Student: How can a nanobody grip a surface made of small helical side chains, exposed backbone, a few leucines and polar loops? The target is TsaE, a tRNA threonylcarbamoyladenosine biosynthesis protein from Cytophagales.

Target sequence: MQILSIANLAALPTAAQQLAAAITASGCAVVAFEGEMGAGKTTLIRALCAALGVEDDVSSPTFALVNEYRDGQGQPVYHFDFYRIDSEEEATRMGVAEYFDSGYLCLVEWPGRVAGLLPPQRLLVEVTVTGPESRQLSISNEQ

Starting nanobody: DVQLQASGGGSVQAGGSLRLSCVASQNILNFFQMGWYRQVPGSQRERVALIGRWAILYAGSVEGRFTISRDNAKNSIYLQMNNLKPEDSAVYYCRAVRRGKYWGQGTQVTVSS

Co-folded model of the target and the binder:
Amino acid sequence: MQILSIANLAALPTAAQQLAAAITASGCAVVAFEGEMGAGKTTLIRALCAALGVEDDVSSPTFALVNEYRDGQGQPVYHFDFYRIDSEEEATRMGVAEYFDSGYLCLVEWPGRVAGLLPPQRLLVEVTVTGPESRQLSISNEQ
Amino acid sequence: DVQLQASGGGSVQAGGSLRLSCVASQNILNFFQMGWYRQVPGSQRERVALIGRWAILYAGSVEGRFTISRDNAKNSIYLQMNNLKPEDSAVYYCRAVRRGKYWGQGTQVTVSS
């Protein structure tokens, strides 16, 4: 388990670079983001995508289920938000398992809604509010 | 299936250099991560250097002396090992990650005093 502290918004780009390194070290292409609504999961994902060289506008994919971005090397990055999903069956019908099995980076918000579909080997990032502008990231490999 | 062929090991005197190569049977652009691990008898394999899409990482014991690199046209990664020490003696393994972990056969590096 790795702990990263984010003292304020200005520290976010550095924390995003550290998260990118942690993702690389993990060998896990699926990264599950946990945290309460308003904890800053999408803000963190936007900063992470910037650190990966994504130039697209990054936002939660509320209607499309998944947004596709290209990193600085032209490889896909898939961004999921399962907040509004009705069931795991809906996610299955939409083919999310194909994305998780692709080998490309999958950034997943609200992963508990599809817990049965997530690969056993994944990275868990827990975002905890520690103050008005501060956060703590807890980064761990799931098996 | 993924096959990894590691080569470039050998014997050198302390302070010397070696370059390891690992050729993959598939396009390495699609691997999430590749890297080098090493093992001495009786110990677990230890991480030496990793190369991913967005970062390169080194074990503290080799940082500044070893350099991992990638040649996408040759589907290869390399480990340039400079200023070698006797404690660098080990079997070195190439590893690639996509959906699972794929290991190459080892290549022996022996550093004498």

Tutor: It has to cover nonpolar patches while giving buried polar groups a partner. None of these binders has been made or tested; structures and outcomes alike are computed. Numbering is sequential along each chain, not an antibody scheme.

Student: If we make p.Asn30Arg and p.Arg53Lys in the binder, do we lose affinity?

Tutor: Yes, predicted affinity falls sharply. Asn30 in CDR1 has no lasting contact, while Arg53 in CDR2 lies against target Gln75 and makes a backbone hydrogen bond to target Gln73. The variant cannot be placed reliably, and either edit could be responsible.

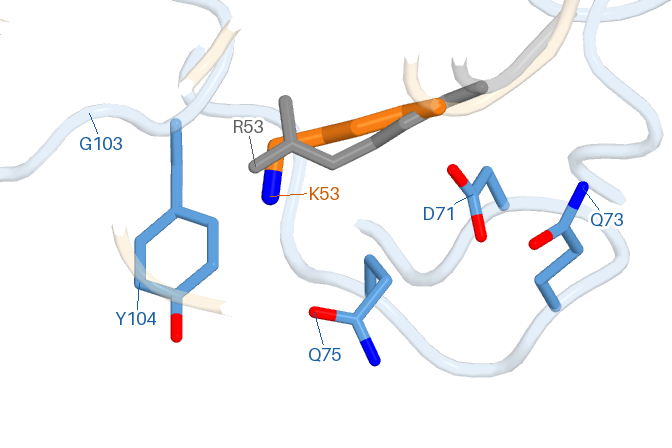
Position 53 in p.Arg53Lys near target Asp71, Gln73 and Gln75, with the old side chain gray, the new one orange and target residues blue. In every panel, a dashed line is a polar contact in that particular model; the text follows the consensus of the predictions, so the two can differ.

Student: How do p.Gly52Asp and p.Arg53Lys compare with the running best?

Tutor: They probably underperform it badly, with no dependable binding arrangement predicted. Gly52 in CDR2 only grazes target Thr24, so aspartate may crowd that spot, but Arg53 changes too.

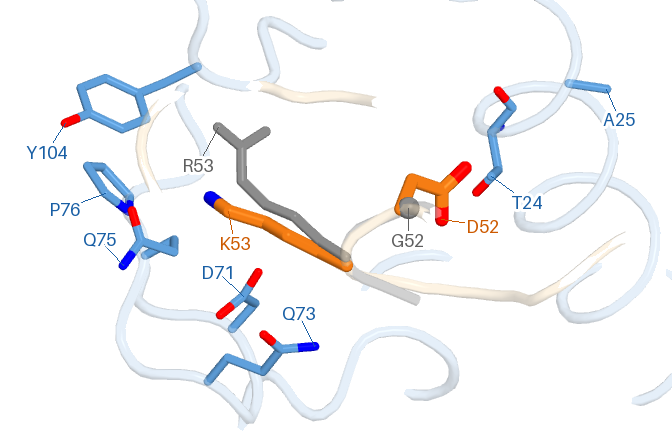
p.Gly52Asp and p.Arg53Lys, overlaid on the earlier pose, near target Thr24, Asp71 and Gln73.

Student: Up, down or flat: how do p.Gly52Asn and p.Arg53Tyr affect binding?

Tutor: Far down, by prediction, and the placement is again uncertain. Neutral replacements at the same two positions also fare poorly, so added negative charge cannot explain both losses.

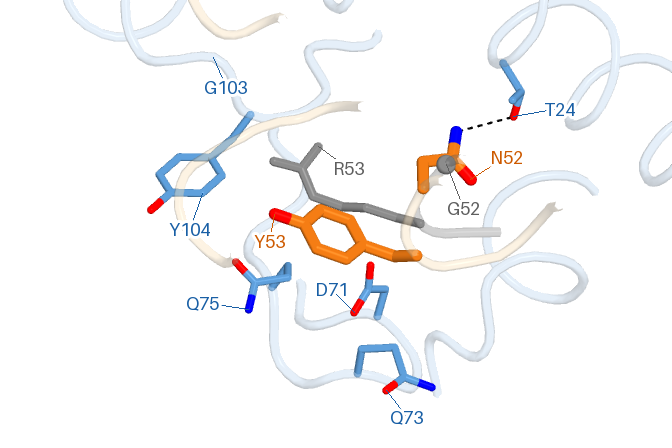
p.Gly52Asn and p.Arg53Tyr near target Thr24, Gln73 and Gln75.

Student: Do p.Phe32Leu and p.Arg98Ser make a better binder?

Tutor: Yes, a better predicted binder, and the new running best. Phe32 in CDR1 covers target Ile23, Gly27, Cys28 and Ala29; leucine keeps only Ala29. In CDR3, Arg98 brushes target Ser102 and Gly103, serine just Gly103. Binder Leu29 now meets target Gln73, and framework Arg70 hydrogen-bonds to it. Smaller side chains may let the nanobody settle differently, though neither edit is isolated.

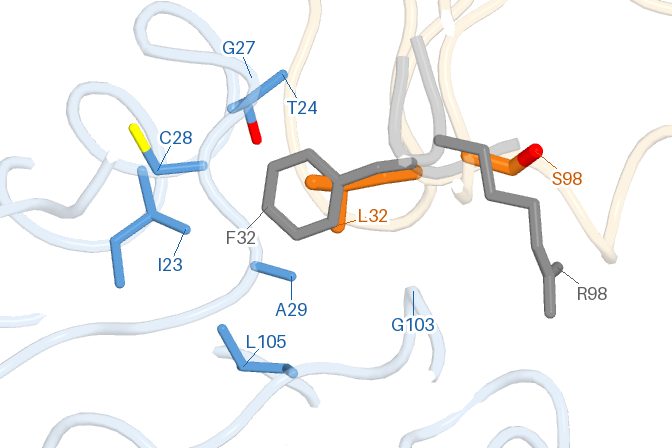
p.Phe32Leu and p.Arg98Ser near target Ile23, Ala29 and Gly103.

Student: Is binding impaired by p.Asn30Val?

Tutor: No, predicted binding is enhanced, and valine is carried forward. Both side chains merely skim target Gln75, so the contacts don't explain the gain.

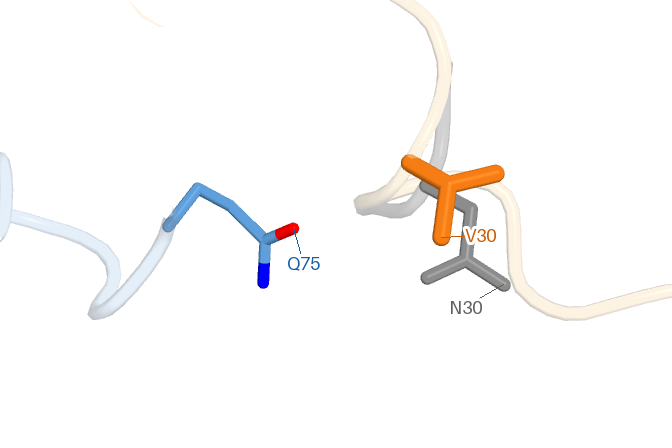
p.Asn30Val beside target Gln75.

Student: If we make p.Leu32Phe, do we lose affinity?

Tutor: Yes, predicted affinity drops steeply. Beyond target Ala29, the ring reaches Ile23, Gly27, Cys28 and Leu105, and binder Lys101 gains a hydrogen bond to target Gln121. But binder Leu29 leaves target Gln73, Gln33 loses its bond to the target's Ala25 backbone, and Arg53 loses the salt bridge it has formed with target Asp71. The ring seems to gain local contact at the expense of the overall fit.

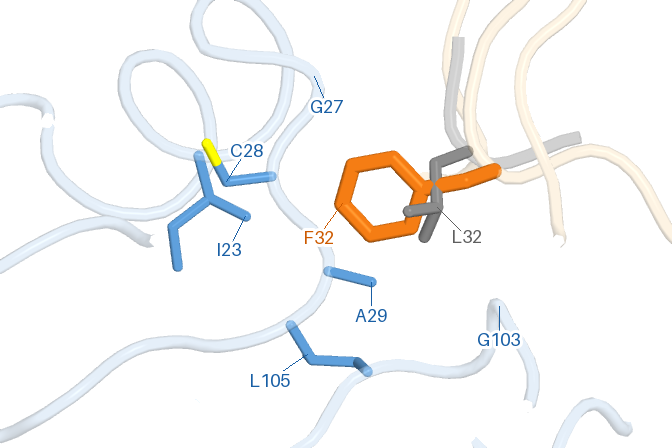
p.Leu32Phe near target Ile23, Gly27, Cys28, Ala29 and Leu105.

Student: Evaluate p.Arg53Gly with p.Leu57Lys against the running best.

Tutor: The pair probably does much worse, and its position on the target is unresolved. Glycine cannot supply Arg53's salt bridge or lie along the target's glutamines, while lysine puts a charge where Leu57, in CDR2, touches target Thr24.

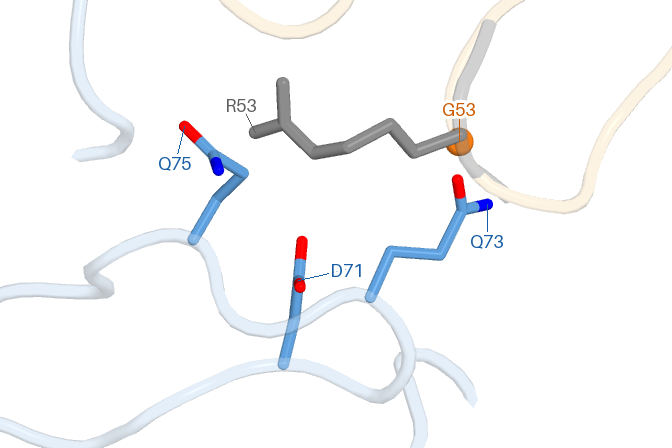
p.Arg53Gly, overlaid on the earlier pose, near target Asp71, Gln73 and Gln75.

Student: Up, down or flat for p.Leu50Asp with p.Arg53Ser?

Tutor: Steeply down in the prediction, with no trustworthy complex. Leu50 in CDR2 covers the methyl of target Ala25, a job ill suited to a carboxylate, and serine cannot form a salt bridge with target Asp71. Either might be costly.

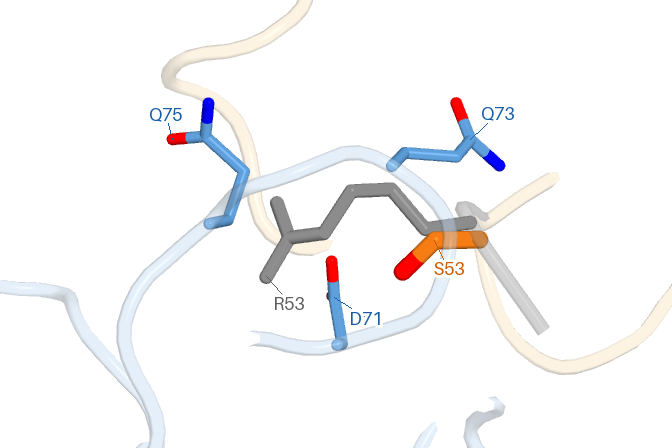
p.Arg53Ser, overlaid on the earlier pose, near target Asp71, Gln73 and Gln75.

Student: Do p.Arg53Phe and p.Trp54Met improve the binder?

Tutor: No, they are predicted to make it far worse, leaving its placement unclear. Trp54 in CDR2 rests against target Leu52 and Leu105 and hydrogen-bonds to target Asp71. Neither new side chain can donate a hydrogen bond, so that aspartate presumably loses both partners.

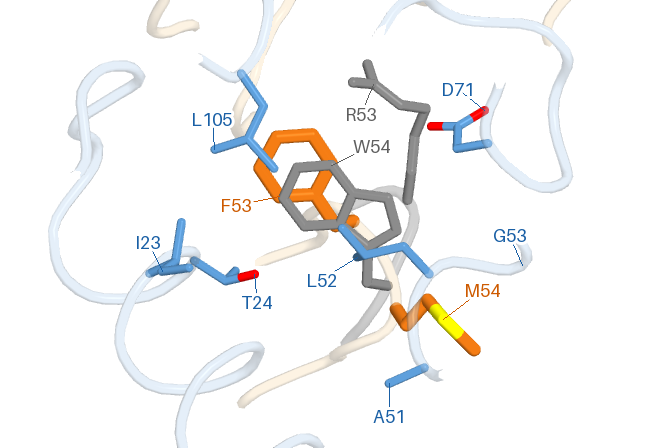
p.Arg53Phe and p.Trp54Met near target Leu52, Asp71 and Leu105.

Student: Is binding impaired by p.Val97Thr with p.Ser98His?

Tutor: No, predicted binding is about the same, so the running best stands. In CDR3, threonine keeps the contact of similarly shaped valine with target Gly27. Histidine reaches target Gly103 and Tyr104, where serine has no persistent contact. Binder Leu29 also picks up target Gln75, and Gln33 target Gly27, yet the extra contact brings no evident benefit.

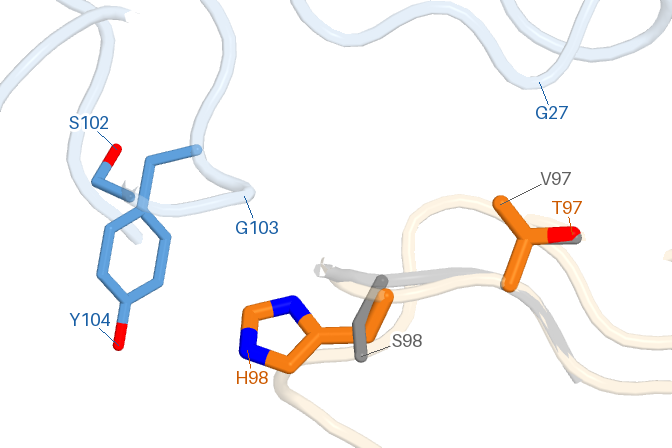
p.Val97Thr and p.Ser98His near target Gly27, Gly103 and Tyr104.

Student: Does p.Arg53Gln cost us affinity?

Tutor: Yes, a great deal of predicted affinity. The backbone hydrogen bond to target Gln73 survives, but the salt bridge to target Asp71 and the packing along Gln73 and Gln75 vanish. This lone edit suggests that arginine's side chain itself matters.

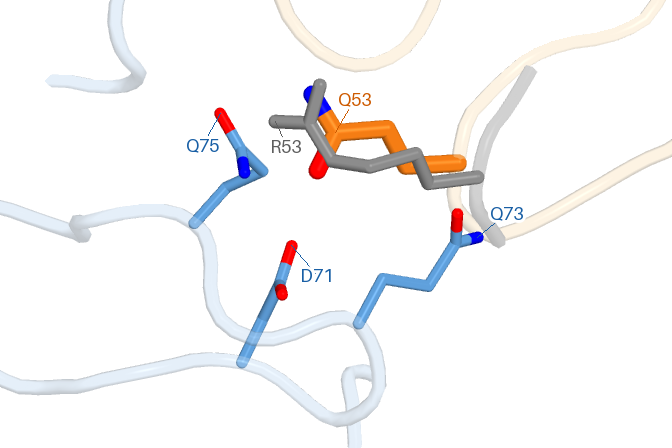
p.Arg53Gln near target Asp71, Gln73 and Gln75.

Student: Evaluate p.Trp54Leu with p.Ala55Tyr against the running best.

Tutor: It probably falls far short, with no credible docking predicted. Leucine lacks tryptophan's broad ring and its donor for target Asp71. Ala55 in CDR2 nestles against target Ala21 and Thr24, where tyrosine may not fit. The two effects can't be separated.

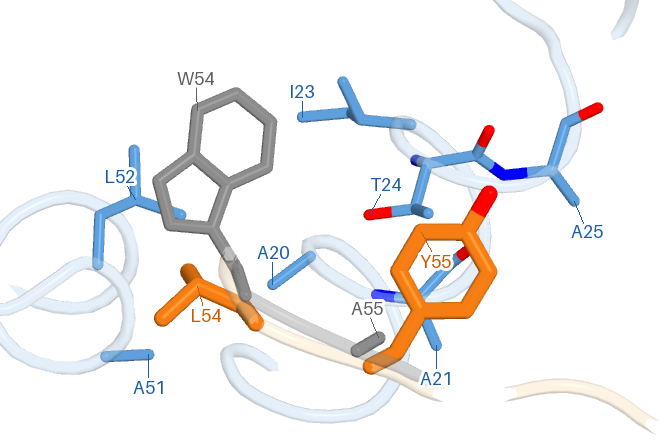
p.Trp54Leu and p.Ala55Tyr, overlaid on the earlier pose, near target Ala21, Thr24 and Leu52.

Student: Up, down or flat for p.Leu57Met with p.Val97Met?

Tutor: Down, by a large predicted margin. Binder position 57 moves from target Thr24 to Ala25, position 97 still touches target Gly27, and binder Arg99 adds packing against target Asp101. These contacts don't account for the drop.

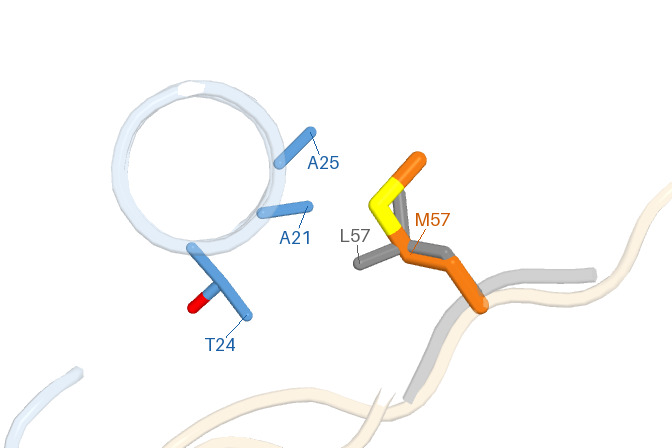
p.Leu57Met near target Ala21, Thr24 and Ala25.

Student: Do p.Leu57Asp and p.Ser98Gly make a better binder?

Tutor: Yes, by prediction, and both join the running best. Asp57 trades target Thr24 for Ala25, and Gly98 lightly touches target Gly103, where serine has no stable contact. Binder Leu32 extends to target Gly27 and Cys28, and Lys101 hydrogen-bonds to target Gln121, although Arg99 loses its bond to the target's Asp101 backbone. Met57 reaches Ala25 too, so that shift alone is an unlikely explanation. Glycine may let CDR3 adjust, but the credit belongs to the pair.

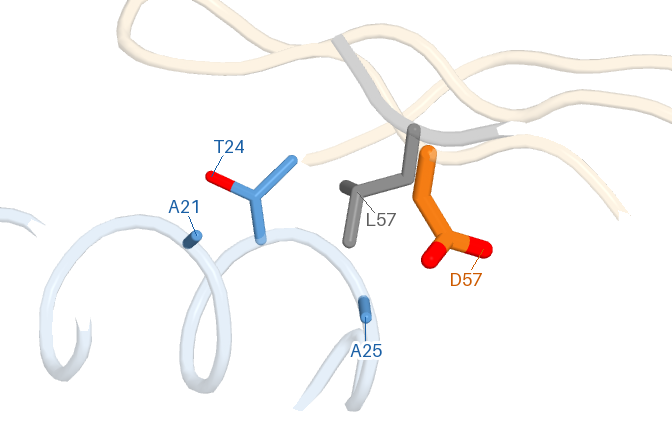
p.Leu57Asp near target Ala21, Thr24 and Ala25.

Student: Is binding impaired by p.Arg53Lys alone?

Tutor: Yes, severely, in the prediction. Lysine keeps the backbone bond to target Gln73 and the packing along Gln73 and Gln75. The salt bridge to target Asp71 disappears, as does binder Arg70's bond to Gln73. Positive charge seems insufficient without arginine's reach and flat, multi-donor guanidinium group.

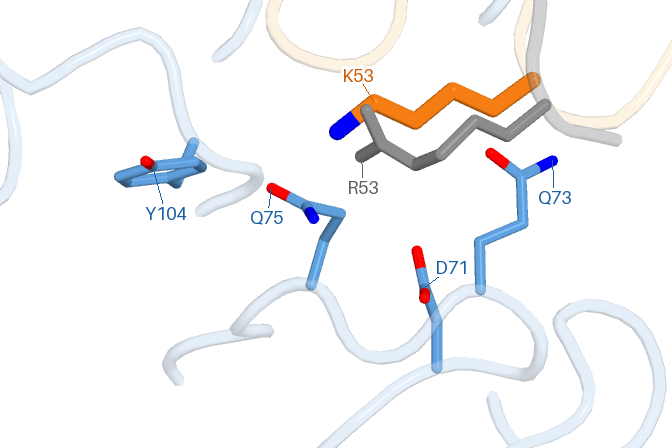
p.Arg53Lys near target Asp71, Gln73 and Gln75.

Student: If we make p.Leu32Tyr and p.Leu50Ser, do we lose affinity?

Tutor: Yes, predicted affinity plunges, and no clear binding mode emerges. Tyrosine brings a ring back where Leu32 fits target Gly27, Cys28 and Ala29, while serine would remove Leu50's cover over target Ala25. The result echoes phenylalanine's at 32, but either edit could cause it.

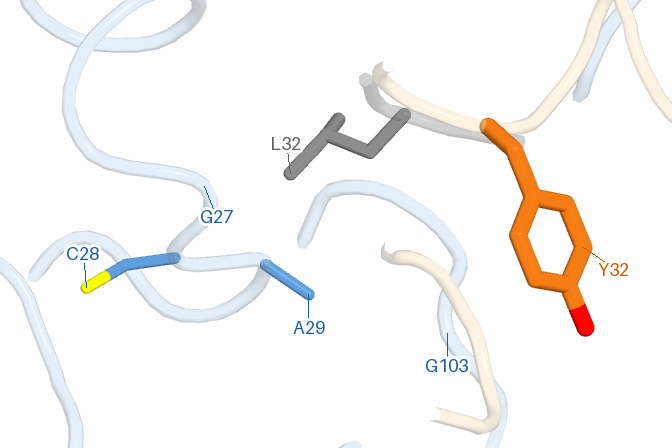
p.Leu32Tyr, overlaid on the earlier pose, near target Gly27, Cys28 and Ala29.

Student: How does p.Trp54Val compare with the running best?

Tutor: It probably underperforms greatly; this single edit leaves the complex undefined. Valine is likely too short to span target Leu52 and Leu105, and its side chain cannot hydrogen-bond to target Asp71.

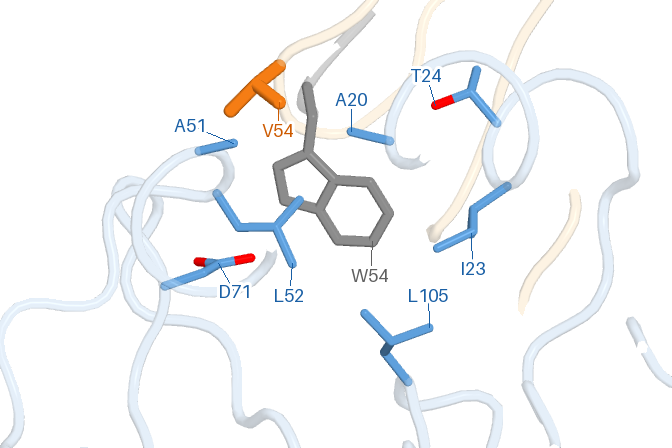
p.Trp54Val near target Leu52, Asp71 and Leu105.

Student: Which design is best overall?

Tutor: The one carrying p.Asn30Val, p.Phe32Leu, p.Leu57Asp and p.Arg98Gly. It is predicted to bind far better than the start, with a confidently modelled interface.

Final nanobody: DVQLQASGGGSVQAGGSLRLSCVASQNILVFLQMGWYRQVPGSQRERVALIGRWAIDYAGSVEGRFTISRDNAKNSIYLQMNNLKPEDSAVYYCRAVGRGKYWGQGTQVTVSS

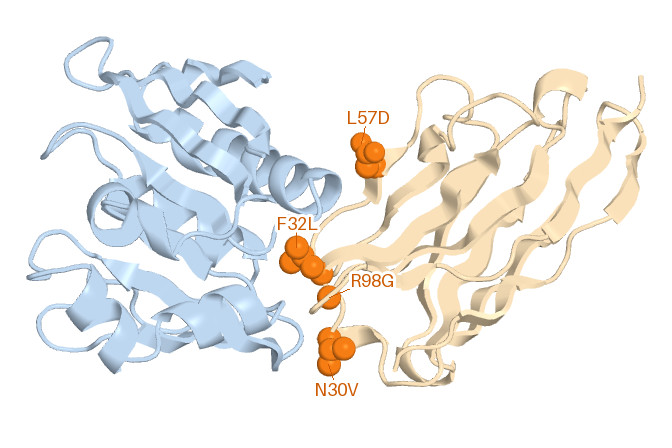
The whole final complex, with the target pale blue, the binder pale orange and side chains that differ from the start as orange spheres.

Student: So what does this target want from a binder?

Tutor: The predictions favor Arg53 and Trp54 at the centre, both engaging target Asp71, with arginine lying along the target's Gln73 and Gln75 and tryptophan against its Leu52 and Leu105. They favor leucine over an aromatic ring at binder position 32, facing the target's Gly27 to Ala29 loop, and valine over asparagine at 30.

Against the target helix, the best design keeps Gln33 bonded to the backbone of Thr24 and Ala25, nonpolar Leu50, and small Gly52 and Ala55, though none is examined alone. Asp57 and Gly98 are favored as a pair, and binder Arg70 and Lys101 add hydrogen bonds to target Gln73 and Gln121.

They argue against replacing Arg53, even with lysine, shrinking Trp54, or adding bulk merely to touch more of the target.